Target, a bacterial GYD domain-containing protein: MSVFFMFGKYTSRSVREISPEHTRKILEIVGDIGGKVKEMYAVMGAYDLVLVVEFPNLAQALQASVSISRELDISFSTMPALPIEEFDRLVGKS

Starting binder, a nanobody numbered sequentially along its chain: EVQLVESGGGVVQPGRSLRLSCAASGFTLSKKAMHWVRQAPGKGLEWIGNIYAVGNTEYNPSLKSLVTISRDDSTNTLYLQMNSLRAEDTAIYYCAKQTGSGIDADIFEYLDYWGKGTLVTVSS

Computed backbone of the complex, before any changes:
């Protein structure tokens, strides 16, 4: 399982349709693809949503991003992530 | 109607291998994450592993070297291969279908359909 951060932005159309149903549907789509949502936040600024999700690989993370975008009209910027302790171990020899 | 029927259990000698089957009906098995779970006598449920819709697998780290999950999409059947069986592997083995997800949720909360289980007894 690999960690991904999914940064979501509502469109002008989808922001008009925001409801608790969006949260339920996002969780359903991710779970059906085999993802595990660790954390989910409504956020302020450049994005409207942040999800911390585990997927087996990149293909499933991409599948989830596309499926949510198509169903809910939410644009995602999705990035793989490494726990900071693991990152420090890889590069901390300076 | 969603149904899951496990088979292939029985009495097996220590050190042997066994393959369990799970026949699925009422849904397309390859479109859902599917899980194997076991329960030893007097113990709680132990997650064995899963196969994702795209075919990748994940295993309980304590069992990873001993088990393999696969499926046959043409027969809508899930498999669990178990190797080097020991007495501690004696348990009822269940297949289960995942539906949905929650935030930092226990996976067992999202297993909506379970088979009746198949008993594996490892005994000399």
């Amino acid at each position: 399982m690999s960690v991904f951060f999914m940064f979501g932005k509502y469109t002008s159309r989808s922001v008009r349709e925001i409801s608790p149903e969006h949260t339920r549907k996002i969780l359903e789509i991710v779970g059906d693809i085999g993802g595990k949502v660790k954390e989910m936040y409504a956020v302020m600024g450049a994005y409207d949503l942040v999800l911390v999700v585990e997927f087996p690989n990149l293909a499933q993370a991409l599948q989830a991003s596309v499926s949510i975008s198509r169903e809910l009209d939410i644009s995602f910027s999705t990035m793989p992530a490494l726990p900071i302790e693991e990152f420090d171990r890889l590069v901390g020899k300076s | 109607e969603v149904q899951l029927v496990e088979s292939g259990g029985g009495v097996v000698q220590p050190g042997r291998s066994l393959r369990l089957s799970c026949a699925a009906s009422g849904f397309t098995l390859s479109k859902k994450a599917m899980h194997w779970v076991r329960q030893a006598p007097g113990k709680g449920l132990e997650w064995i592993g899963n196969i994702y819709a795209v075919g990748n697998t994940e295993y309980n780290p304590s069992l990873k070297s001993l088990v393999t999950i696969s499926r046959d999409d043409s027969t809508n059947t899930l498999y669990l291969q178990m190797n080097s069986l020991r007495a501690e592997d004696t348990a009822i083995y269940y297949c289960a279908k995942q539906t949905g997800s929650g935030i930092d949720a226990d996976i067992f909360e999202y297993l909506d359909y379970w088979g009746k289980g198949t008993l594996v007894t490892v005994s000399s």

All structures and binding changes here are computed predictions, not measurements.

## Mutant 1: Y52D+N56T

Q: The starting design, our first template, has no reliably modelled position on the target. How does Y52D+N56T, in CDR2, compare with it in predicted affinity?

A: It falls short of the template. The mutant cannot be placed reliably either, so contacts offer no explanation.

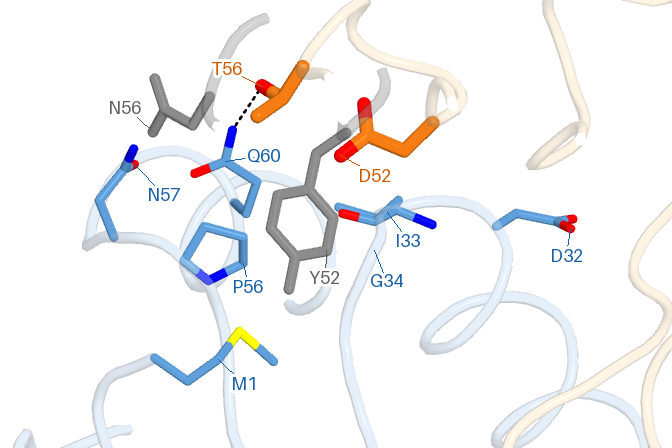
Y52D+N56T near target Asp32, Ile33 and Gln60, with old side chains gray, new ones orange and target residues blue. In every panel, a dashed line is a polar contact in that particular model; some don't hold up in repeat predictions, and the text doesn't count them.

## Mutant 2: E58W

Q: Binder Glu58, in CDR2, has no assignable contacts. Is predicted binding lost with E58W?

A: Yes, it declines. The docking remains uncertain, leaving the cause unknown.

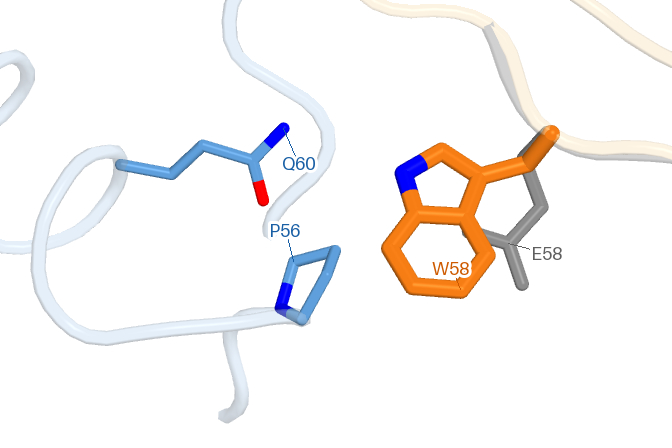
E58W near target Pro56 and Gln60, with the old binder laid onto the new pose.

## Mutant 3: D104W

Q: Binder Asp104, in CDR3, also lacks known partners. Is predicted binding lower or higher after D104W?

A: Lower. Trading an acid for a large aromatic ring yields no dependable complex to interpret.

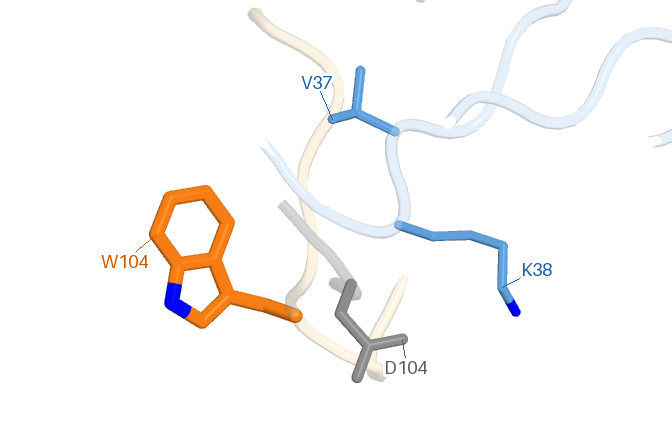
D104W near target Val37 and Lys38.

## Mutant 4: G100A

Q: The contacts of binder Gly100, in CDR3, are undefined. Is G100A predicted to bind worse than the template?

A: Yes, worse. The loop may need glycine's small size or flexibility, though no trustworthy pose supports this.

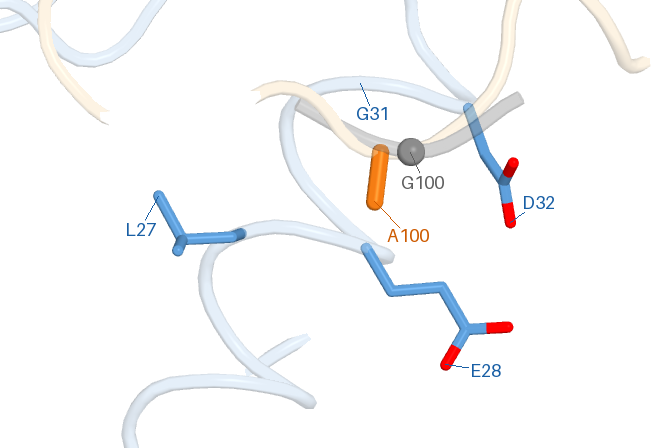
G100A near target Leu27, Glu28, Gly31 and Asp32.

## Mutant 5: A53R

Q: Binder Ala53, in CDR2, has no established partners. Should A53R be avoided?

A: No, it boosts predicted binding and becomes the template. The binder now has a defined pose: Arg53 forms salt bridges with target Asp32 and Glu71, rests against Asp32 and Ile33, and shares a backbone hydrogen bond with Asp32. Its long, positive side chain probably anchors the binder to this acidic helical surface.

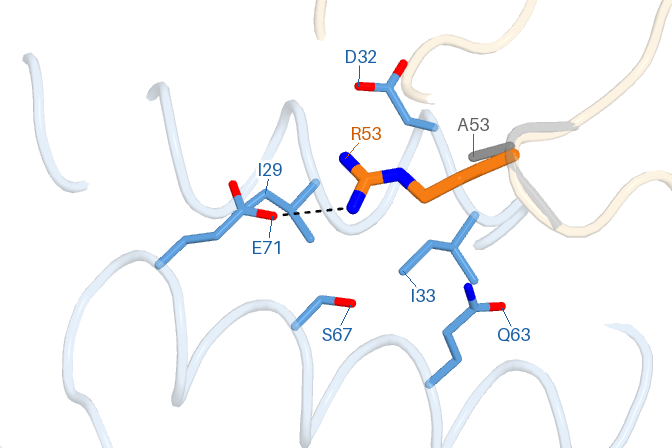
A53R near target Asp32, Ile33 and Glu71, with the old binder laid onto the new pose.

## Mutant 6: G102R+I103E

Q: In CDR3, Gly102 grazes target Lys36 and Val37, while Ile103 lies against target Lys36, Lys38 and Glu54. How does G102R+I103E compare with the template in predicted affinity?

A: It outperforms the template and replaces it. Arg102 meets target Leu27. Glu103 pairs its backbone with target Val37 and forms a salt bridge with Lys38, despite the nearby negative Glu54. Binder Ser101 trades its hydrogen bonds to the target's Gly35 and Val37 backbones for one to the Leu27 backbone and a backbone pairing with Val37. Better alignment along the target strand may explain the gain, but this mutant alone cannot credit either substitution.

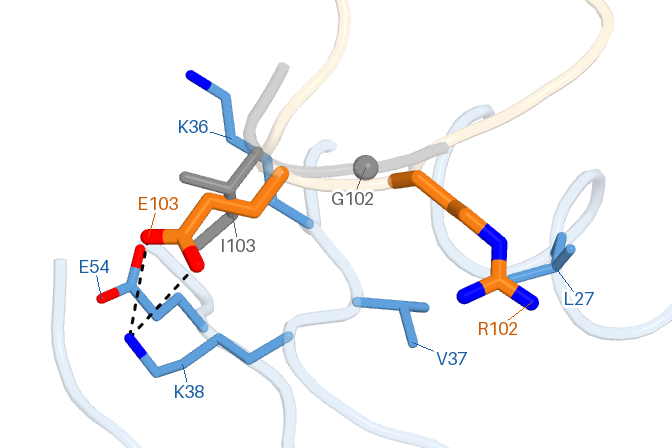
G102R+I103E near target Leu27, Val37, Lys38 and Glu54.

## Mutant 7: A33L+Y52H

Q: Ala33, in CDR1, touches target Asp32 and hydrogen-bonds to it through the backbone. Binder Tyr52 lies against target Asp32, Ile33 and Gly34. Is predicted binding lost with A33L+Y52H?

A: Yes, it declines sharply, and the binder can no longer be placed reliably. Leucine may crowd a close approach, or histidine may replace tyrosine's packing poorly.

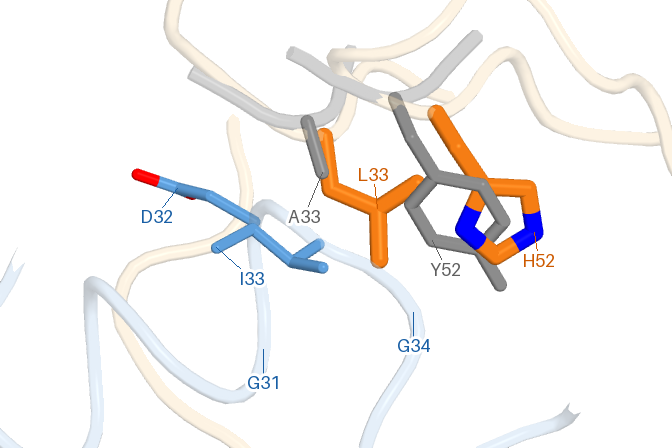
A33L+Y52H near target Gly31, Asp32, Ile33 and Gly34.

## Mutant 8: R53Y+G100F

Q: Binder Arg53 bridges target Asp32 and Glu71, while binder Gly100 skims target Leu27, Glu28 and Gly31. Is predicted binding lower or higher after R53Y+G100F?

A: Much lower, with no dependable pose. Losing the positive charge and forcing a ring into glycine's place could both contribute.

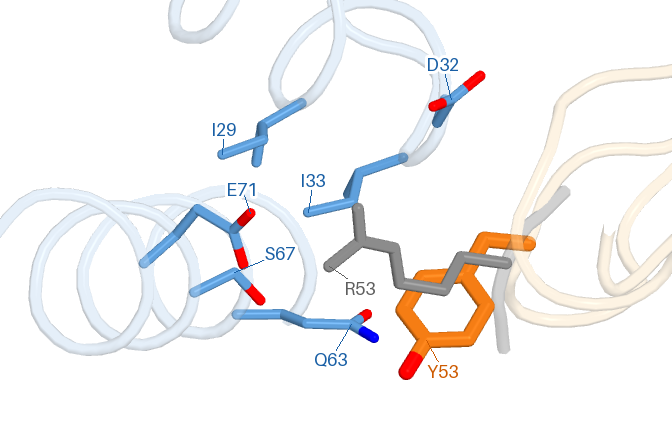
R53Y near target Asp32, Ile33, Ser67 and Glu71.

## Mutant 9: E103I

Q: Binder Glu103 pairs with the backbone of target Val37 and the charge of Lys38. Is E103I predicted to bind worse than the template?

A: No, they are comparable, and the template keeps Glu103. Ile103 retains the backbone bond and packs against target Lys36, Val37, Lys38 and Glu54, although binder Tyr52 and Arg102 lose some packing. The salt bridge seems replaceable, which points to G102R as the main source of mutant 6's gain.

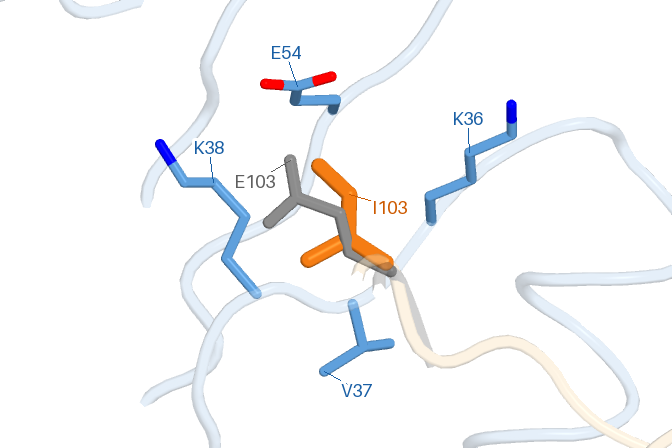
E103I near target Lys36, Val37, Lys38 and Glu54.

## Mutant 10: N56Q

Q: Asn56, in CDR2, only just reaches target Gln60. Should N56Q be avoided?

A: Not necessarily; it is predicted to be neutral, and the template keeps Asn56. The longer glutamine hydrogen-bonds to target Gln60, but that bond may merely replace bonds to water.

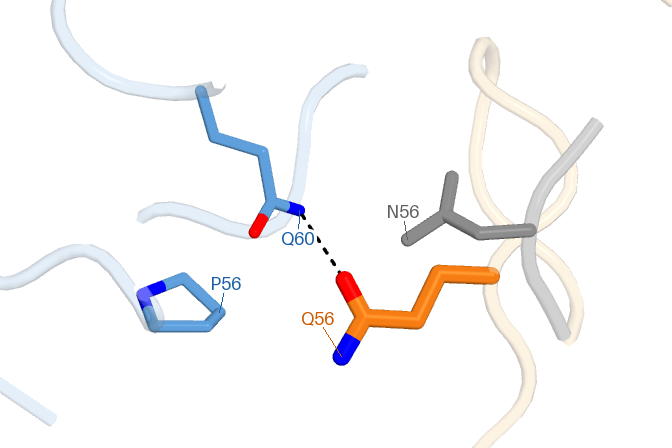
N56Q near target Pro56 and Gln60.

## Mutant 11: V54L+D112G

Q: Val54, in CDR2, rests against target Gln63, while Asp112, in CDR3, has no consistent target contact. How does V54L+D112G compare with the template in predicted affinity?

A: It far outperforms the template and takes its place. Leu54 reaches both Gln60 and Gln63 of the target. Gly112 still has no lasting contact, but binder Lys97 gains a salt bridge to target Glu28, while binder Ala33 and Tyr52 lose some packing. Leucine may fit the helix better, and removing Asp112 may free Lys97; their shares cannot be separated.

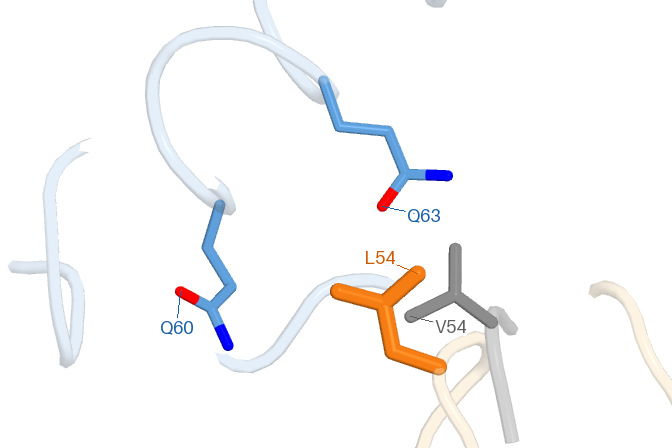
V54L near target Gln60 and Gln63.

## Mutant 12: Y52S+Q98L

Q: Binder Tyr52 now sits against target Gly34, and Gln98, in CDR3, brushes target Glu28, Gly31 and Asp32. Is predicted binding lost with Y52S+Q98L?

A: Yes, it falls steeply. Leu98 packs against target Gly31, but Ser52 hardly reaches the target. Binder Arg53 also loses its salt bridge to target Asp32, its packing with Ile33 and a hydrogen bond to Ser67. Disturbing this anchor is a plausible cause, and either substitution could be responsible.

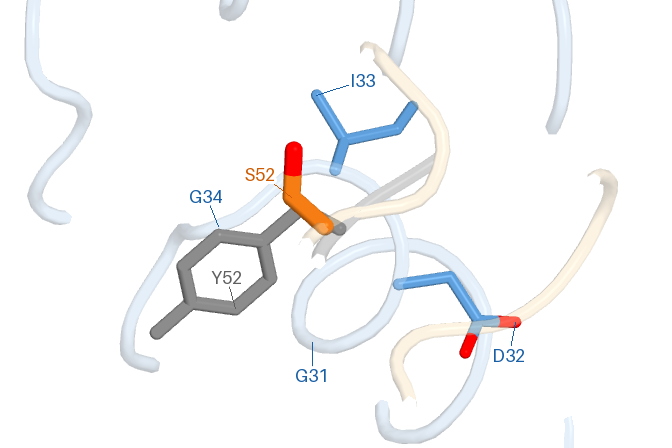
Y52S near target Gly31, Asp32, Ile33 and Gly34.

## Mutant 13: S101F

Q: Ser101, in CDR3, touches target Val30 and hydrogen-bonds to the backbones of Leu27 and Val37. Is predicted binding lower or higher after S101F?

A: Much lower. Phe101 lies against target Lys36 and Val37 but makes neither hydrogen bond. Binder Arg102 leaves target Leu27, and binder Arg53 loses its bridge to target Asp32. The ring is probably too large for the site and displaces its neighbours.

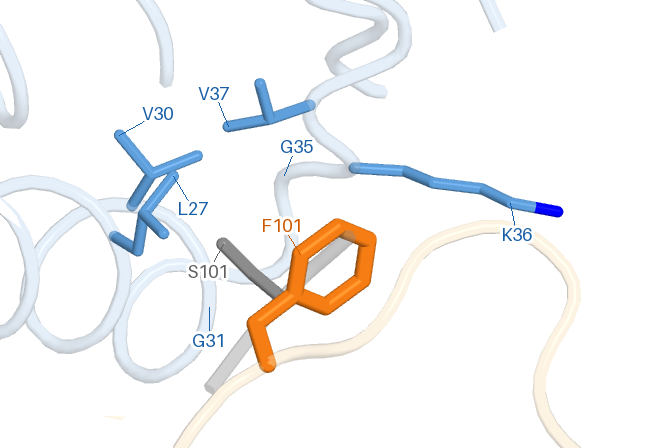
S101F near target Leu27, Val30, Lys36 and Val37.

## Mutant 14: S101G

Q: The template's Ser101 still links target Leu27, Val30 and Val37. Is S101G predicted to bind worse?

A: Yes, worse, though less severely than S101F. Gly101 keeps the backbone pairing with target Val37 but loses the Leu27 bond and Val30 contact. Together, the two mutants suggest that this site rewards a small side chain with a hydroxyl.

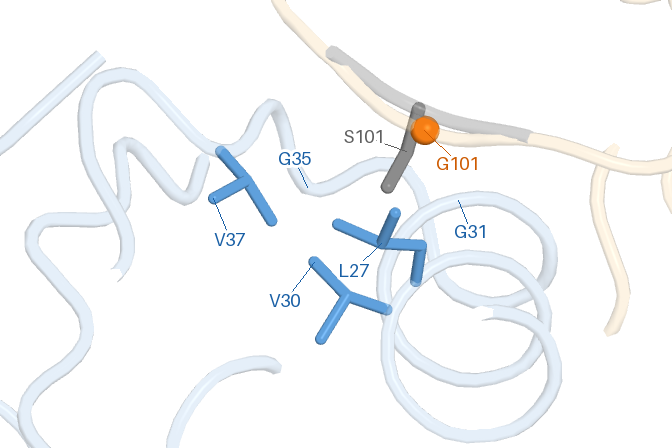
S101G near target Leu27, Val30 and Val37.

## Mutant 15: L54H+G100I

Q: Binder Leu54 rests on target Gln60 and Gln63, and binder Gly100 lightly touches target Leu27, Glu28 and Gly31. Should L54H+G100I be avoided?

A: Yes, predicted binding drops. His54 only grazes target Gln63, and Ile100 only grazes target Leu27. Lost packing at 54 may be the cause, as may a branched residue constraining the loop at 100.

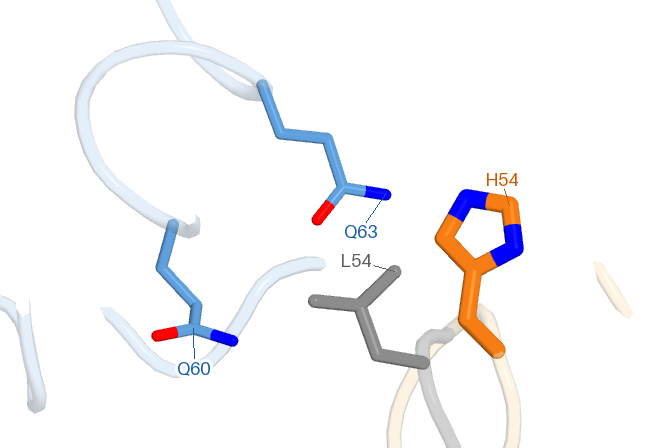
L54H near target Gln60 and Gln63.

## Mutant 16: R53A+L54V

Q: Binder Arg53 engages target Asp32, Ile33, Ser67 and Glu71, while binder Leu54 covers target Gln60 and Gln63. How does R53A+L54V compare with the template in predicted affinity?

A: It falls far short, and the docking becomes uncertain. With both starting residues restored, the CDR3 substitutions apparently cannot hold the binder in place alone.

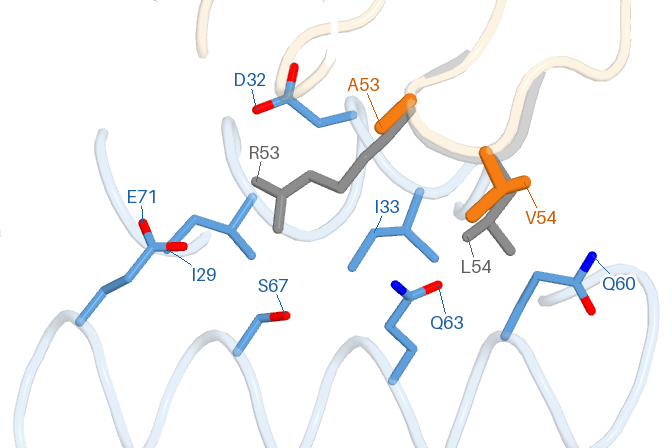
R53A+L54V near target Asp32, Gln60, Gln63 and Glu71, with the mutant laid onto the template's pose.

## Mutant 17: R102Y+E103I

Q: Binder Arg102 leans on target Leu27, and binder Glu103 engages target Val37 and Lys38. Is predicted binding lost with R102Y+E103I?

A: No, it is preserved, and the template stays unchanged. Tyr102 contacts target Leu27 and Val37, while Ile103 packs along the strand and keeps the backbone bond. Packing and backbone pairing seem to matter more here than charge.

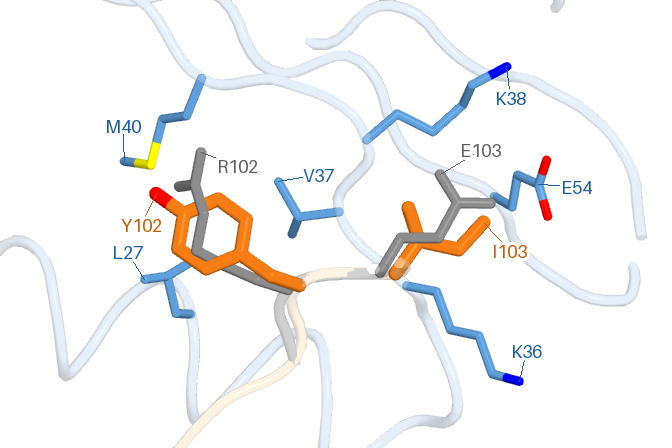
R102Y+E103I near target Leu27, Lys36, Val37 and Lys38.

## Mutant 18: R53V+L54Y

Q: Binder Arg53 pairs with target Asp32 and Glu71, and binder Leu54 meets target Gln60 and Gln63. Is predicted binding lower or higher after R53V+L54Y?

A: Much lower. Val53 keeps the backbone bond and packing with target Asp32 but cannot form salt bridges, and Tyr54 contacts target Ile33 instead of the glutamines. Either loss could underlie the drop.

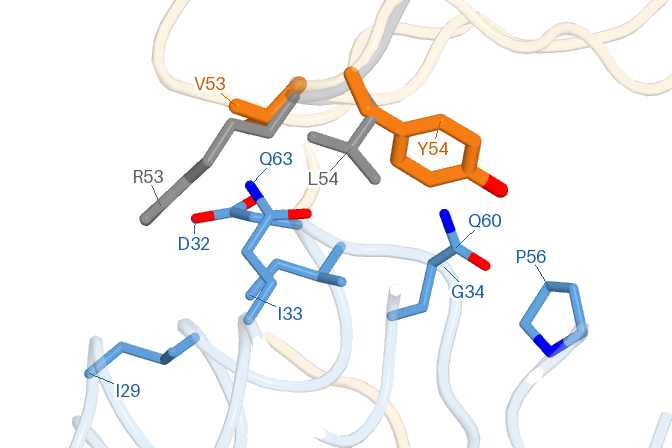
R53V+L54Y near target Asp32, Ile33, Gln60, Gln63 and Glu71.

## Mutant 19: A33K

Q: Binder Ala33 hydrogen-bonds through its backbone to target Asp32. Is A33K predicted to bind worse than the template?

A: Yes, far worse, and no reliable pose remains. Although lysine's charge complements the nearby acid, there is probably no room for a long side chain, which would also fit the result of A33L+Y52H.

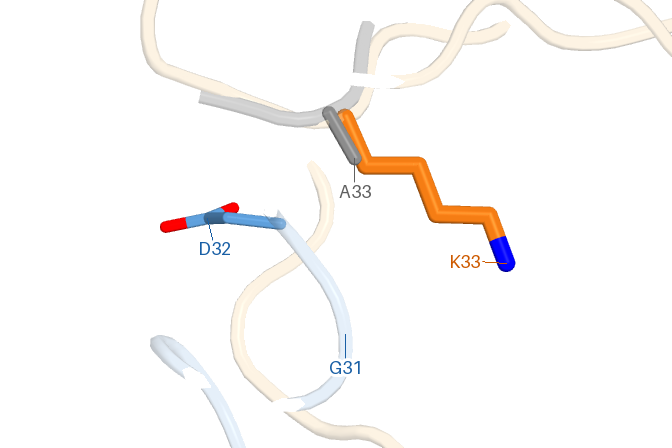
A33K near target Gly31 and Asp32.

## What the predictions favor

The best design is mutant 11, which carries A53R+V54L+G102R+I103E+D112G and is predicted to bind far better than the start.

Its sequence: EVQLVESGGGVVQPGRSLRLSCAASGFTLSKKAMHWVRQAPGKGLEWIGNIYRLGNTEYNPSLKSLVTISRDDSTNTLYLQMNSLRAEDTAIYYCAKQTGSREDADIFEYLGYWGKGTLVTVSS

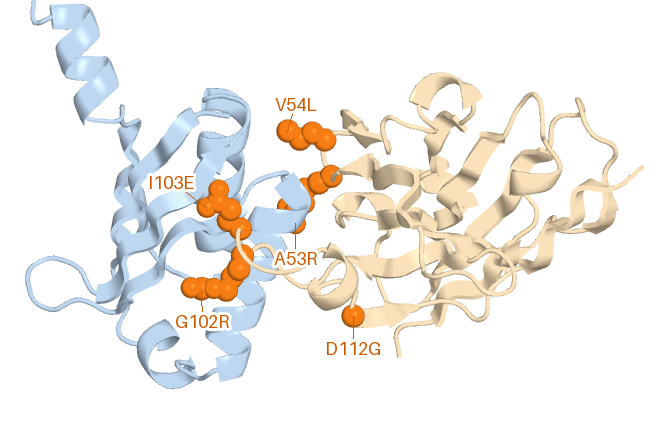
The final complex, with the target pale blue, the binder pale orange and side chains that differ from the start as orange spheres.

The predictions favor positive charge facing the target's acidic helices. Binder Arg53 is the clearest anchor, bridging target Asp32 and Glu71. It is joined by binder Lys32, which pairs with target Glu28 and Asp32, and binder Lys97, which pairs with target Glu28. Beside the anchor, the favored design has Tyr52 against target Gly34 and Leu54 against target Gln60 and Gln63, though the evidence for these, as for binder Gly112, comes from paired substitutions.

Along the target strand around Val37, the predictions favor backbone pairing with CDR3 and a small, hydrogen-bonding serine at binder position 101. Its neighbours are more tolerant: arginine or tyrosine serves at 102, and glutamate or isoleucine at 103.

They argue against enlarging binder Ala33 or Gly100, making Ser101 bulky or removing its side chain, and giving up the salt bridges of Arg53. An added hydrogen bond or a complementary charge does not by itself ensure better predicted binding.